# Fitting an antibody to the helix, loop and strand of a DUF4318 protein

How does an antibody grip a surface that changes its chemistry every few residues? Our target, a DUF4318 domain-containing protein from Eubacteriales, offers the acidic end of a helix, a loop containing glycine and proline, and a strand that mixes aromatic rings with small polar groups. Covering such a surface displaces water, and each polar group that gets buried needs a new partner.

The target sequence: MFKKAFWVPYDESDTYPTVAKAHQAISKYCEENGYPYSFNGDDEVAINGKLYEIYRGYESGSRGNYGIKCREK

The starting antibody Fv: VH: QVQLVQSGAEVKKPGASVKVSCKASGYTSDKDFINWVRQAPRQGLEWMGMIRPSSGVTRYAQKFKDRVTMTRDTSTSTVYMELSSLRSEDTAVYYCARQTFKYSSSPIEYWGQGTLVTVSS VL: DIVMTQTPLSLSVTPGQPASISCRSSESVLFPDGLTRLYWYLHKPGQPPQLLIYLVSNRASGVPDRFSGSGSGTDFTLKISRVEAEDVGVYYCMQNFQLPYTFGGGTKVEIK

In silico complex, binder last:
């Protein structure tokens, strides 16, 4: 119930985020903010000691804008 | 070679603020963080927070969040840690330390010489 | 916050004898990539802390091979195979698995 989710900055909003692009964006976010991180396969990442599921797809309410979202598991 | 040089010792009264500087020289990366760690007399090491000098992004330990401010001056390669509302238990040696990226890890490797801050009435 | 618990609080060691220091974390500090975010530091009198061991078992540059680290999960050990006079100081374990970074309480090593 108290799970957190957040959008990761993704500057290529007209380009579908591949696994590689999502991992690159998440890595940049974590490194810029000083969060320890580690990926677990394509669709999971540990950030600052918590495990997240990675969503890649349209942003809610966007007109074709893609985004990357981390959702705490 | 990487060197971190800190400002000199300070004596303060309770309720005052102190601002400690940490100047970096040698090779650095725009991805580095400067951490601040203190040691009170007869106590262990305590992490206070960190700043990314290239961006000014900060992360503070919750204990210090309301009293600590970290800033940087990119033109002089210097970071600052300011601790306000000083109490006697803030008497400590304050260290800055660089967190360096190497493959898959970010060790804290290079430490400044330390700055003694004494808080007494 | 992850609590790092060291034992013993102090050691008094005859020169040339081994020493062993234990560190236990309140939570696992192992990331999915298989890397365990556990470090050892030595704080000698009159000097800043220095990195000895990174990622459980890797010696930092210039650290003699008489220092070794081991462990997994929540239990870690620093060993000194033959303690020398220059090894006197306080040893700390530290984790950077999550913020805030936390240190163990320290283990003071002295020569008898």
């Amino acid at each position: 119930m108290f799970k957190k989710a957040f959008w990761v900055p993704y500057d290529e909003s007209d380009t579908y985020p591949t696994v590689a692009k999502a991992h690159q964006a998440i890595s940049k976010y974590c490194e810029e903010n000083g969060y320890p991180y580690s990926f677990n396969g394509d669709d999971e990442v540990a950030i600052n000691g918590k495990l997240y599921e990675i969503y890649r797809g349209y942003e809610s309410g966007s007109r074709g804008n893609y985004g990357i979202k981390c959702r705490e598991k | 070679q990487v060197q971190l040089v800190q400002s000199g010792a300070e004596v303060k009264k309770p309720g005052a603020s102190v601002k400690v500087s940490c100047k970096a020289s040698g090779y650095t990366s725009d991805k580095d963080f400067i951490n601040w760690v203190r040691q009170a007399p007869r106590q262990g090491l305590e992490w206070m927070g960190m700043i990314r000098p290239s961006s000014g992004v900060t992360r503070y330990a919750q204990k210090f969040k309301d009293r600590v401010t970290m800033t940087r001056d990119t033109s002089t390669s210097t970071v600052y840690m300011e601790l306000s509302s000083l109490r006697s238990e803030d008497t400590a040696v304050y260290y800055c330390a660089r967190q360096t990226f190497k493959y898959s890890s970010s060790p804290i490797e290079y430490w400044g010489q330390g700055t003694l801050v004494t808080v007494s009435s | 916050d992850i609590v790092m618990t060291q034992t013993p609080l102090s050691l008094s060691v005859t020169p040339g004898q081994p020493a062993s220091i234990s560190c236990r974390s309140s939570e696992s500090v192992l990331f999915p990539d298989g890397l365990t975010r556990l470090y050892w530091y030595l704080h000698k009198p009159g000097q800043p802390p220095q990195l000895l061991i990174y990622l459980v078992s890797n010696r930092a540059s210039g650290v003699p091979d008489r220092f070794s680290g081991s462990g997994s999960g929540t239990d870690f050990t620093l060993k000194i195979s033959r303690v020398e006079a220059e090894d006197v100081g306080v040893y700390y374990c530290m984790q950077n698995f999550q913020l805030p970074y936390t240190f163990g309480g320290g283990t003071k090593v002295e020569i008898k």

Numbering runs sequentially along each chain. Every structure and binding outcome here comes from prediction, and none has been measured.

At the start, the heavy chain covers the helix end and the loop after it, from target E31 to Y35. The light chain lies along target Y35 to N40 and reaches target A46, N48 and G49. Each variant is made from, and compared with, the best design so far, which we call the template.

## 1. Light-chain R37S/L99F

What's the binding verdict on light-chain R37S/L99F? Unfavorable: predicted binding is far weaker, and the template stays.

In the template, light-chain L99 in CDR-L3 rests against target Y35 while its backbone hydrogen-bonds to target N48. Light-chain R37 in CDR-L1 only grazes target P36 and Y37. The variant cannot be placed reliably on the target. A ring may crowd the leucine's space, or the arginine may support its loop, but we cannot separate the two replacements.

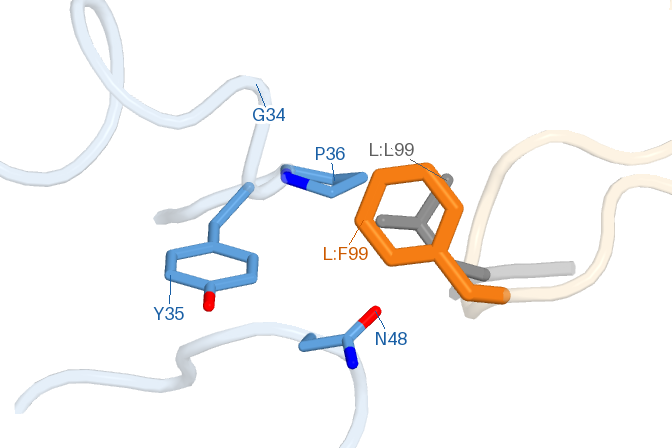
Light-chain L99F overlaid on the template's pose, with the old side chain gray, the new one orange, and target G34, Y35, P36 and N48 blue. These views use one predicted model apiece and draw its polar contacts as dashes; only those that persist from model to model count as bonds in the text.

## 2. Heavy-chain F101M

Is binding better after heavy-chain F101M, or not? Better, yes, by prediction, and this variant becomes the template.

The phenylalanine in CDR-H3 hardly reaches target E31, whereas methionine settles against both target E31 and G34. Glycine has no side chain, so it lets a partner approach the backbone closely. A flexible methionine probably follows that contour more easily than a rigid ring.

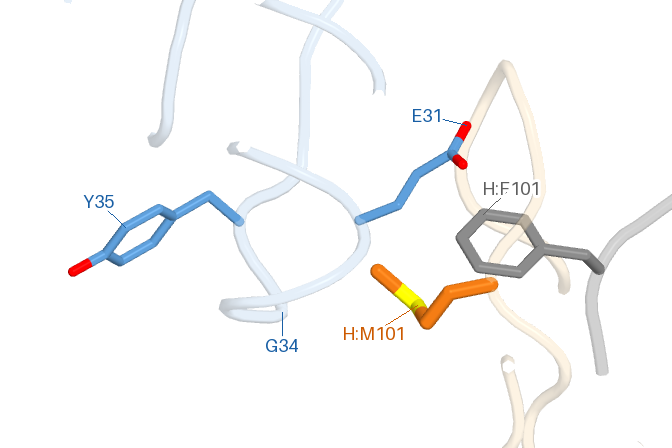
Heavy-chain F101M near target E31, G34 and Y35, with the old binder overlaid on the new pose.

## 3. Heavy-chain Y103E with light-chain D33N

How does heavy-chain Y103E with light-chain D33N look for binding? Promising: modelled binding improves greatly, and both replacements join the template.

Heavy-chain Y103 in CDR-H3 only brushes target E31 and Y37. The glutamate lies along target Y37, S38 and F39. Its backbone hydrogen-bonds to target Y37, and its side chain to target S38 and the backbone of F39. In CDR-L1, light-chain N33 keeps the aspartate's bond to target S38 and adds one to the backbone of target F39.

Both chains now engage the same stretch of strand. A neutral amide may also suit the incoming glutamate better than a second negative charge would, though neither replacement can claim the gain alone.

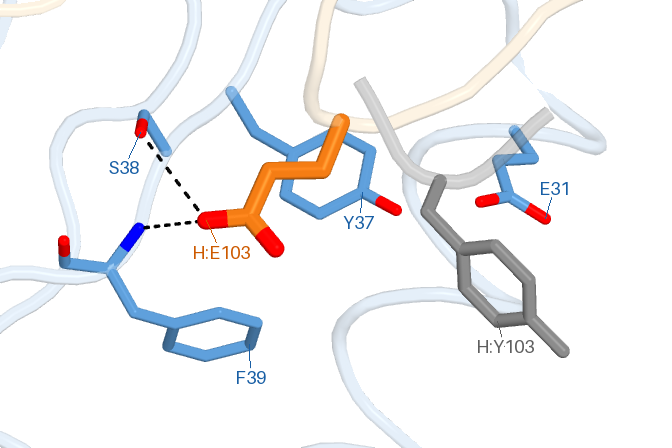
Heavy-chain Y103E beside target E31, Y37, S38 and F39.

## 4. Heavy-chain F33W/E103N

Relative to the template, is heavy-chain F33W/E103N a tighter or a looser binder? Much looser, the prediction says, so neither replacement is kept.

Heavy-chain F33 in CDR-H1 covers target E32, N33 and G34. Tryptophan keeps the last two and hydrogen-bonds to the backbone of target E31. Heavy-chain N103 still holds target Y37 but lets go of S38 and F39. Heavy-chain V57 also loses target N33, and light-chain Q98 loses target G49. The shorter, uncharged asparagine is a plausible cause, but the tryptophan may contribute.

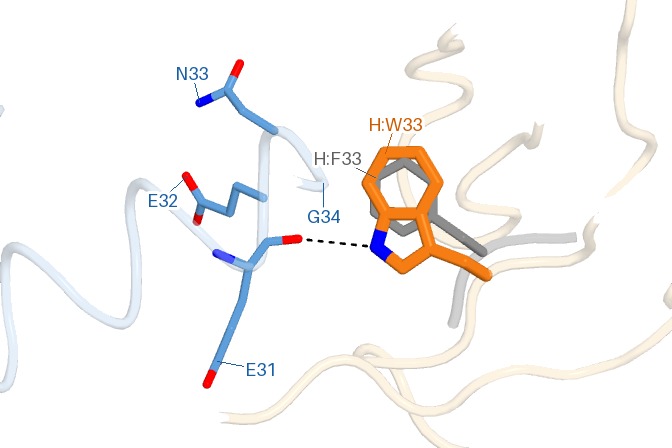
Heavy-chain F33W beside target E31, E32, N33 and G34.

## 5. Heavy-chain E103F

Would ordering heavy-chain E103F give us a better binder than we have now? No, we should expect a far worse one, and the glutamate stays.

No dependable complex emerges. Phenylalanine cannot make the glutamate's side-chain hydrogen bonds to target S38 and the backbone of F39, which suggests that this stretch of strand needs a polar partner more than a hydrophobic cover.

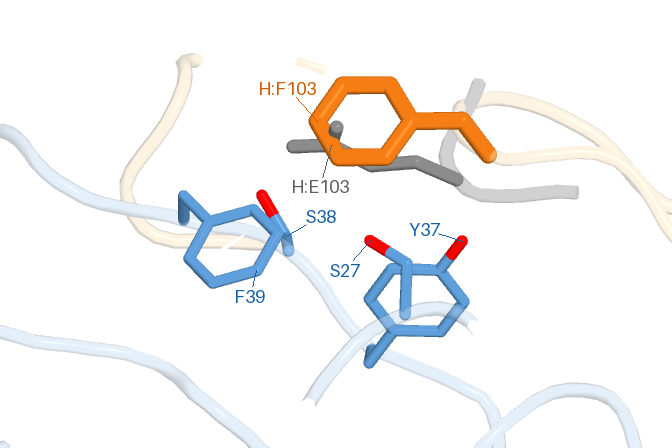
Heavy-chain E103F with target S27, Y37, S38 and F39.

## 6. Light-chain N33Q

What's the verdict on light-chain N33Q? Unfavorable: computed binding is weaker, and the template keeps asparagine.

Glutamine carries the same amide one carbon farther out. It leaves target S38 and F39 and instead bonds to target N40 and the backbone of G41. The light chain gains contacts with target Y37, G49 and L51, but heavy-chain E103 loses its bond to target S38, and heavy-chain F33 slips off target E32 and N33. The extra length seems to shift the fit at the heavy chain's expense.

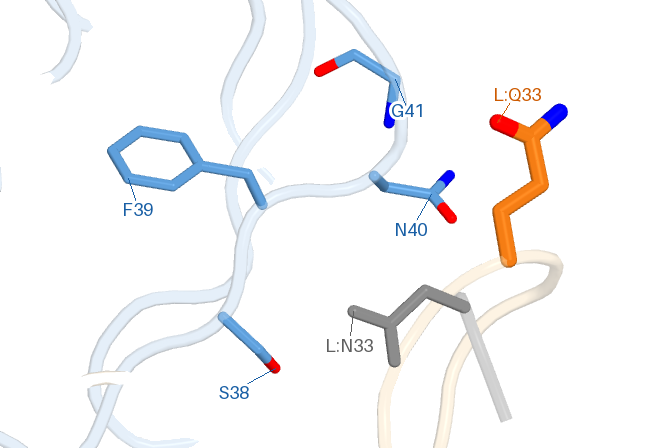
Light-chain N33Q beside target S38, F39, N40 and G41.

## 7. Light-chain R37W

Is binding better after light-chain R37W, or not? It is predicted to be far worse, so the arginine stays.

Light-chain R37 merely skims target P36 and Y37, yet with tryptophan there the antibody finds no convincing placement. Those faint contacts don't explain the loss. Perhaps the bulky ring does not fit, or the arginine helps organize the neighboring loops.

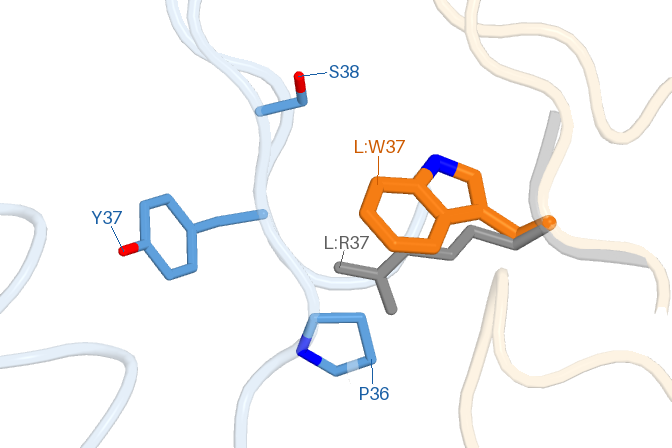
Light-chain R37W overlaid on the template's pose, near target P36, Y37 and S38.

## 8. Heavy-chain K31R/R59A

How does heavy-chain K31R/R59A look for binding? Poor: modelled binding deteriorates sharply, and the variant is dropped.

In the template, heavy-chain K31 in CDR-H1 forms a salt bridge with target E31. Heavy-chain R59 in CDR-H2 hydrogen-bonds to target Y35 and to both the side chain and backbone of target N33. The variant has no trustworthy bound structure. K31R preserves a charge while R59A removes a hydrogen-bonding group, so the alanine is the likelier cause, though it is not tested alone.

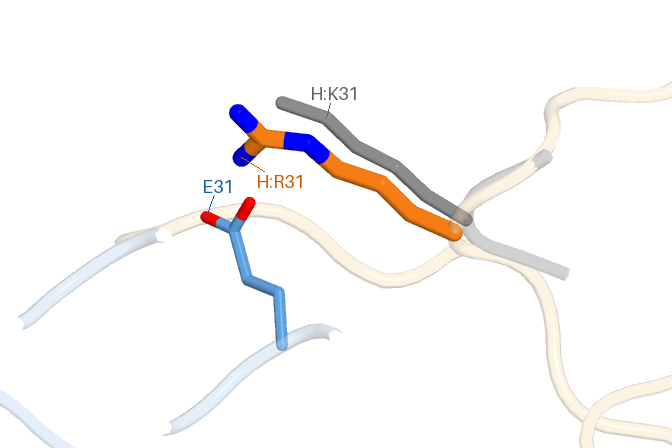
Heavy-chain K31R overlaid on the template's pose, near target E31.

## 9. Light-chain L35V

Is the light-chain L35V variant tighter or looser than the template? Neither; predicted affinity is about the same, and the template stands.

This CDR-L1 leucine has only a glancing contact with target S38, and valine makes no consistent contact at all. Trimming a side chain that contributes so little apparently costs little.

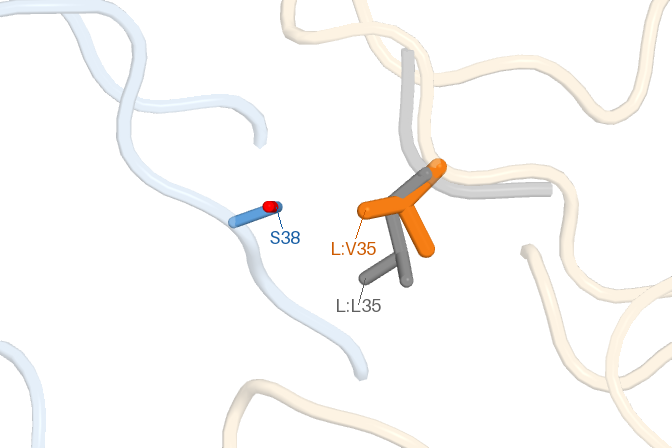
Light-chain L35V near target S38.

## 10. Heavy-chain F33T with light-chain N33L

Would heavy-chain F33T with light-chain N33L give us a better binder? No, a far worse one by prediction, and we keep neither replacement.

The variant's position on the target is uncertain. Threonine offers much less surface than the ring that covers target E32, N33 and G34, and leucine lacks the amide that bonds to target S38 and F39. Either loss could matter.

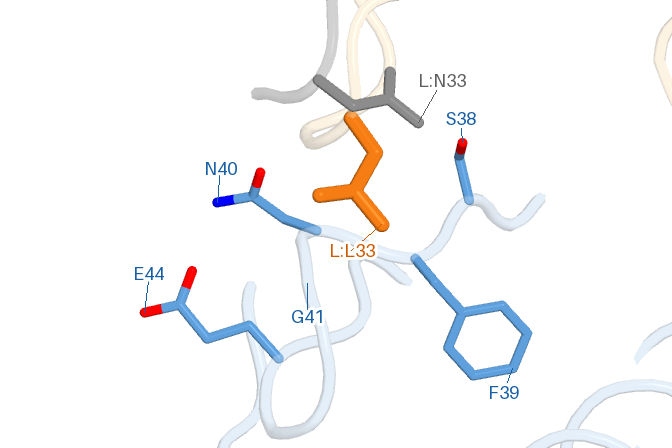
Light-chain N33L overlaid on the template's pose, near target S38, F39, N40, G41 and E44.

## 11. Heavy-chain F33P with light-chain L99H

What's the verdict on heavy-chain F33P with light-chain L99H? Unfavorable: computed binding is far weaker, and the template is unchanged.

There is no reliable complex to inspect. Proline removes the ring over the target's helix end and constrains the CDR-H1 backbone, while histidine puts a polar ring where leucine meets target Y35. We cannot tell how the two share the damage.

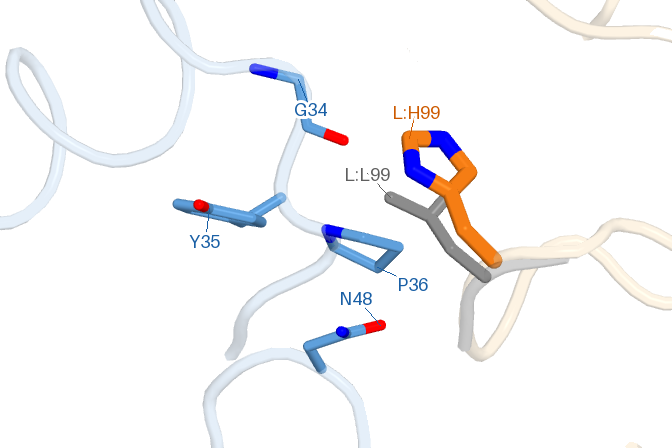
Light-chain L99H overlaid on the template's pose, near target G34, Y35, P36 and N48.

## 12. Light-chain N33L

Is binding better after light-chain N33L alone? No, it is predicted to be far worse, and asparagine stays.

Leucine is close to asparagine in size, but its side chain cannot bond to target S38 or the backbone of F39, and the variant has no settled placement. Polar groups left without a partner are a likely reason. This replacement is enough to account for variant 10, which therefore tells us little about heavy-chain F33T.

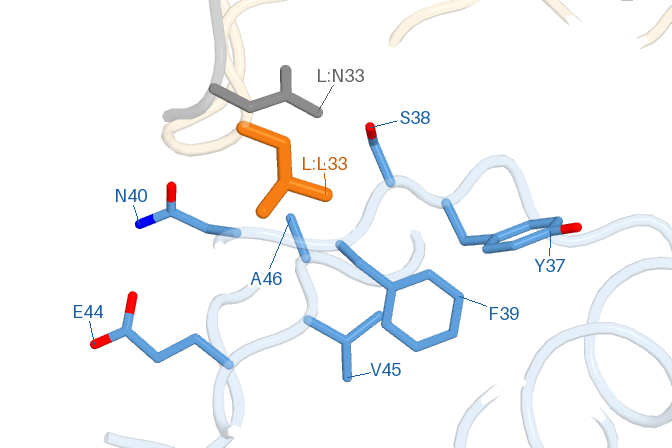
Light-chain N33L overlaid on the template's pose, near target Y37 to N40 and E44 to A46.

## 13. Heavy-chain R59A with light-chain F31L

How does heavy-chain R59A with light-chain F31L look? Poor: predicted binding falls steeply, so the template remains.

Light-chain F31 in CDR-L1 spreads across target Y37, S38 and A46, a patch that leucine may cover less well. The alanine again removes the hydrogen bonds to target N33 and Y35, and no credible complex results. Both variants containing heavy-chain R59A fare badly, which casts suspicion on it without isolating it.

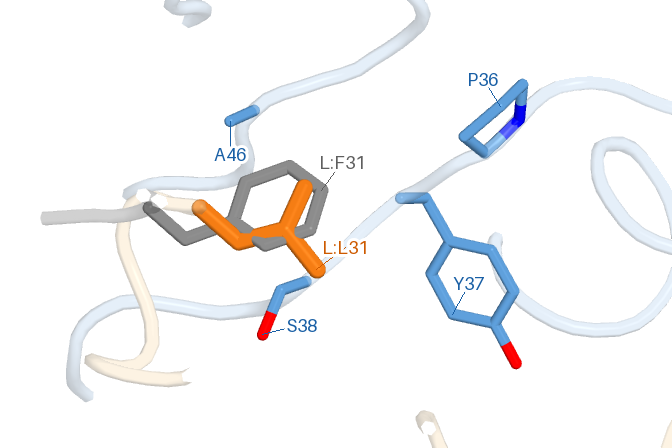
Light-chain F31L overlaid on the template's pose, near target P36, Y37, S38 and A46.

## 14. Heavy-chain F33W with light-chain N33D

Does heavy-chain F33W with light-chain N33D bind more tightly or more loosely than the template? Far more loosely in the prediction, and it is set aside.

The bound arrangement is unresolved, although each residue has appeared in an earlier modelled complex. Aspartate now returns to target S38 with heavy-chain E103 also there, so the two carboxylates may repel each other. The larger ring at the target's helix end could also be responsible.

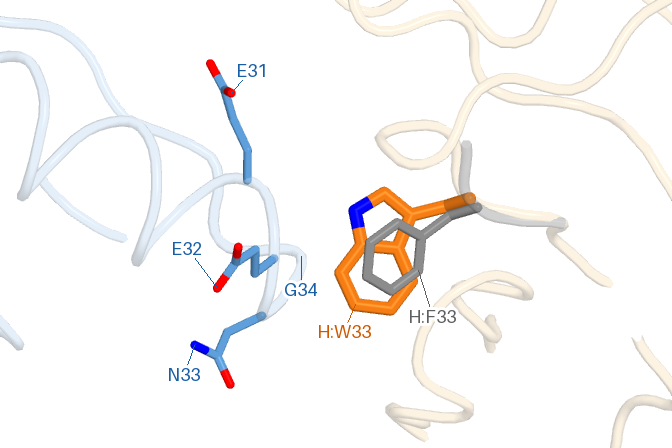
Heavy-chain F33W overlaid on the template's pose, near target E31, E32, N33 and G34.

## 15. Heavy-chain R52K

Would ordering heavy-chain R52K give us a better binder? No, we should expect a roughly equivalent one, and the template keeps arginine.

In CDR-H2, either positive side chain leans on target E32. Lysine adds a hydrogen bond to the backbone of target E31, while heavy-chain F33 loses touch with target E32 and N33. The gain and the losses may cancel.

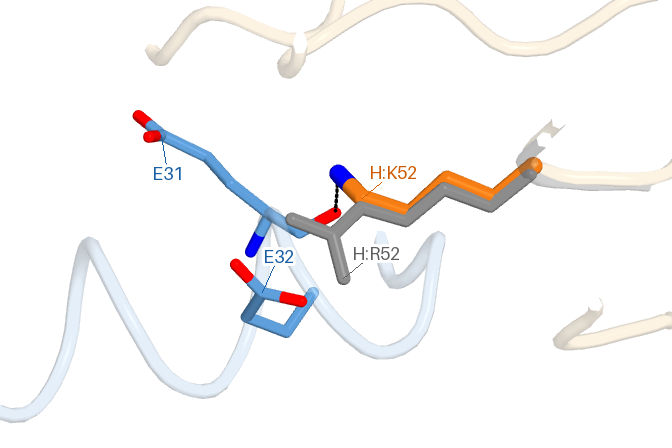
Heavy-chain R52K beside target E31 and E32.

## 16. Heavy-chain F33L/R52K

What's the binding verdict on heavy-chain F33L/R52K? Unfavorable: modelled binding is weaker, and the template stays.

The lysine behaves as before, but leucine scarcely reaches target G34, where phenylalanine spans target E32 to G34. Heavy-chain K31 and M50 lose their packing against target E31 and G34 respectively, and heavy-chain E103 loses its bond to target S38. New light-chain contacts with target Y37 and L51 do not appear to compensate. Since R52K alone changes little, the leucine is the probable cause.

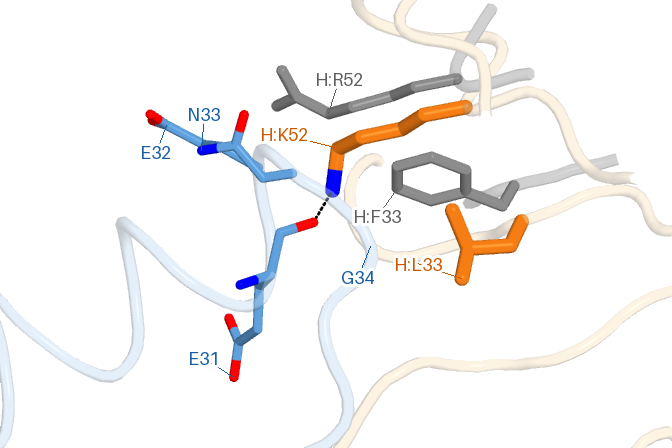
Heavy-chain F33L/R52K beside target E31, E32, N33 and G34.

## What does this target want?

The best design is variant 3, which carries heavy-chain F101M/Y103E and light-chain D33N. It is predicted to bind far better than the starting antibody, and its interface is modelled with confidence.

Its sequence: VH: QVQLVQSGAEVKKPGASVKVSCKASGYTSDKDFINWVRQAPRQGLEWMGMIRPSSGVTRYAQKFKDRVTMTRDTSTSTVYMELSSLRSEDTAVYYCARQTMKESSSPIEYWGQGTLVTVSS VL: DIVMTQTPLSLSVTPGQPASISCRSSESVLFPNGLTRLYWYLHKPGQPPQLLIYLVSNRASGVPDRFSGSGSGTDFTLKISRVEAEDVGVYYCMQNFQLPYTFGGGTKVEIK

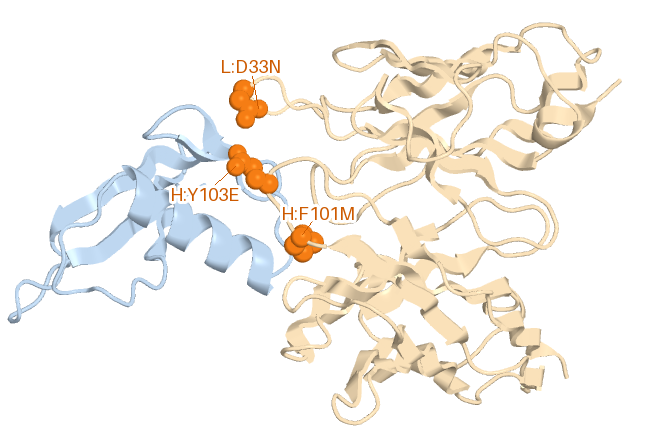
The whole final complex, with the target pale blue, the binder pale orange, and side chains that differ from the start as orange spheres.

At the strand, the predictions favor polar partners of suitable reach for target S38 and the backbone of F39: glutamate at heavy-chain 103 and the short, neutral asparagine at light-chain 33. Around target G34 they favor close packing, from a flexible methionine at heavy-chain 101 and a phenylalanine ring at heavy-chain 33.

The favored design also retains heavy-chain K31 for its salt bridge, heavy-chain R59 for hydrogen bonds, and light-chain F31 and L99 for hydrophobic contact, although these are only ever changed alongside another residue. Lysine at heavy-chain 52 and valine at light-chain 35 are tolerated without predicted gain.

The predictions argue against hydrophobic replacements for the strand's two polar partners, a longer amide at light-chain 33, a leucine at heavy-chain 33, and possibly two acids together beside target S38. They also disfavor tryptophan in place of light-chain R37, so a residue that hardly meets the target is not necessarily free to change.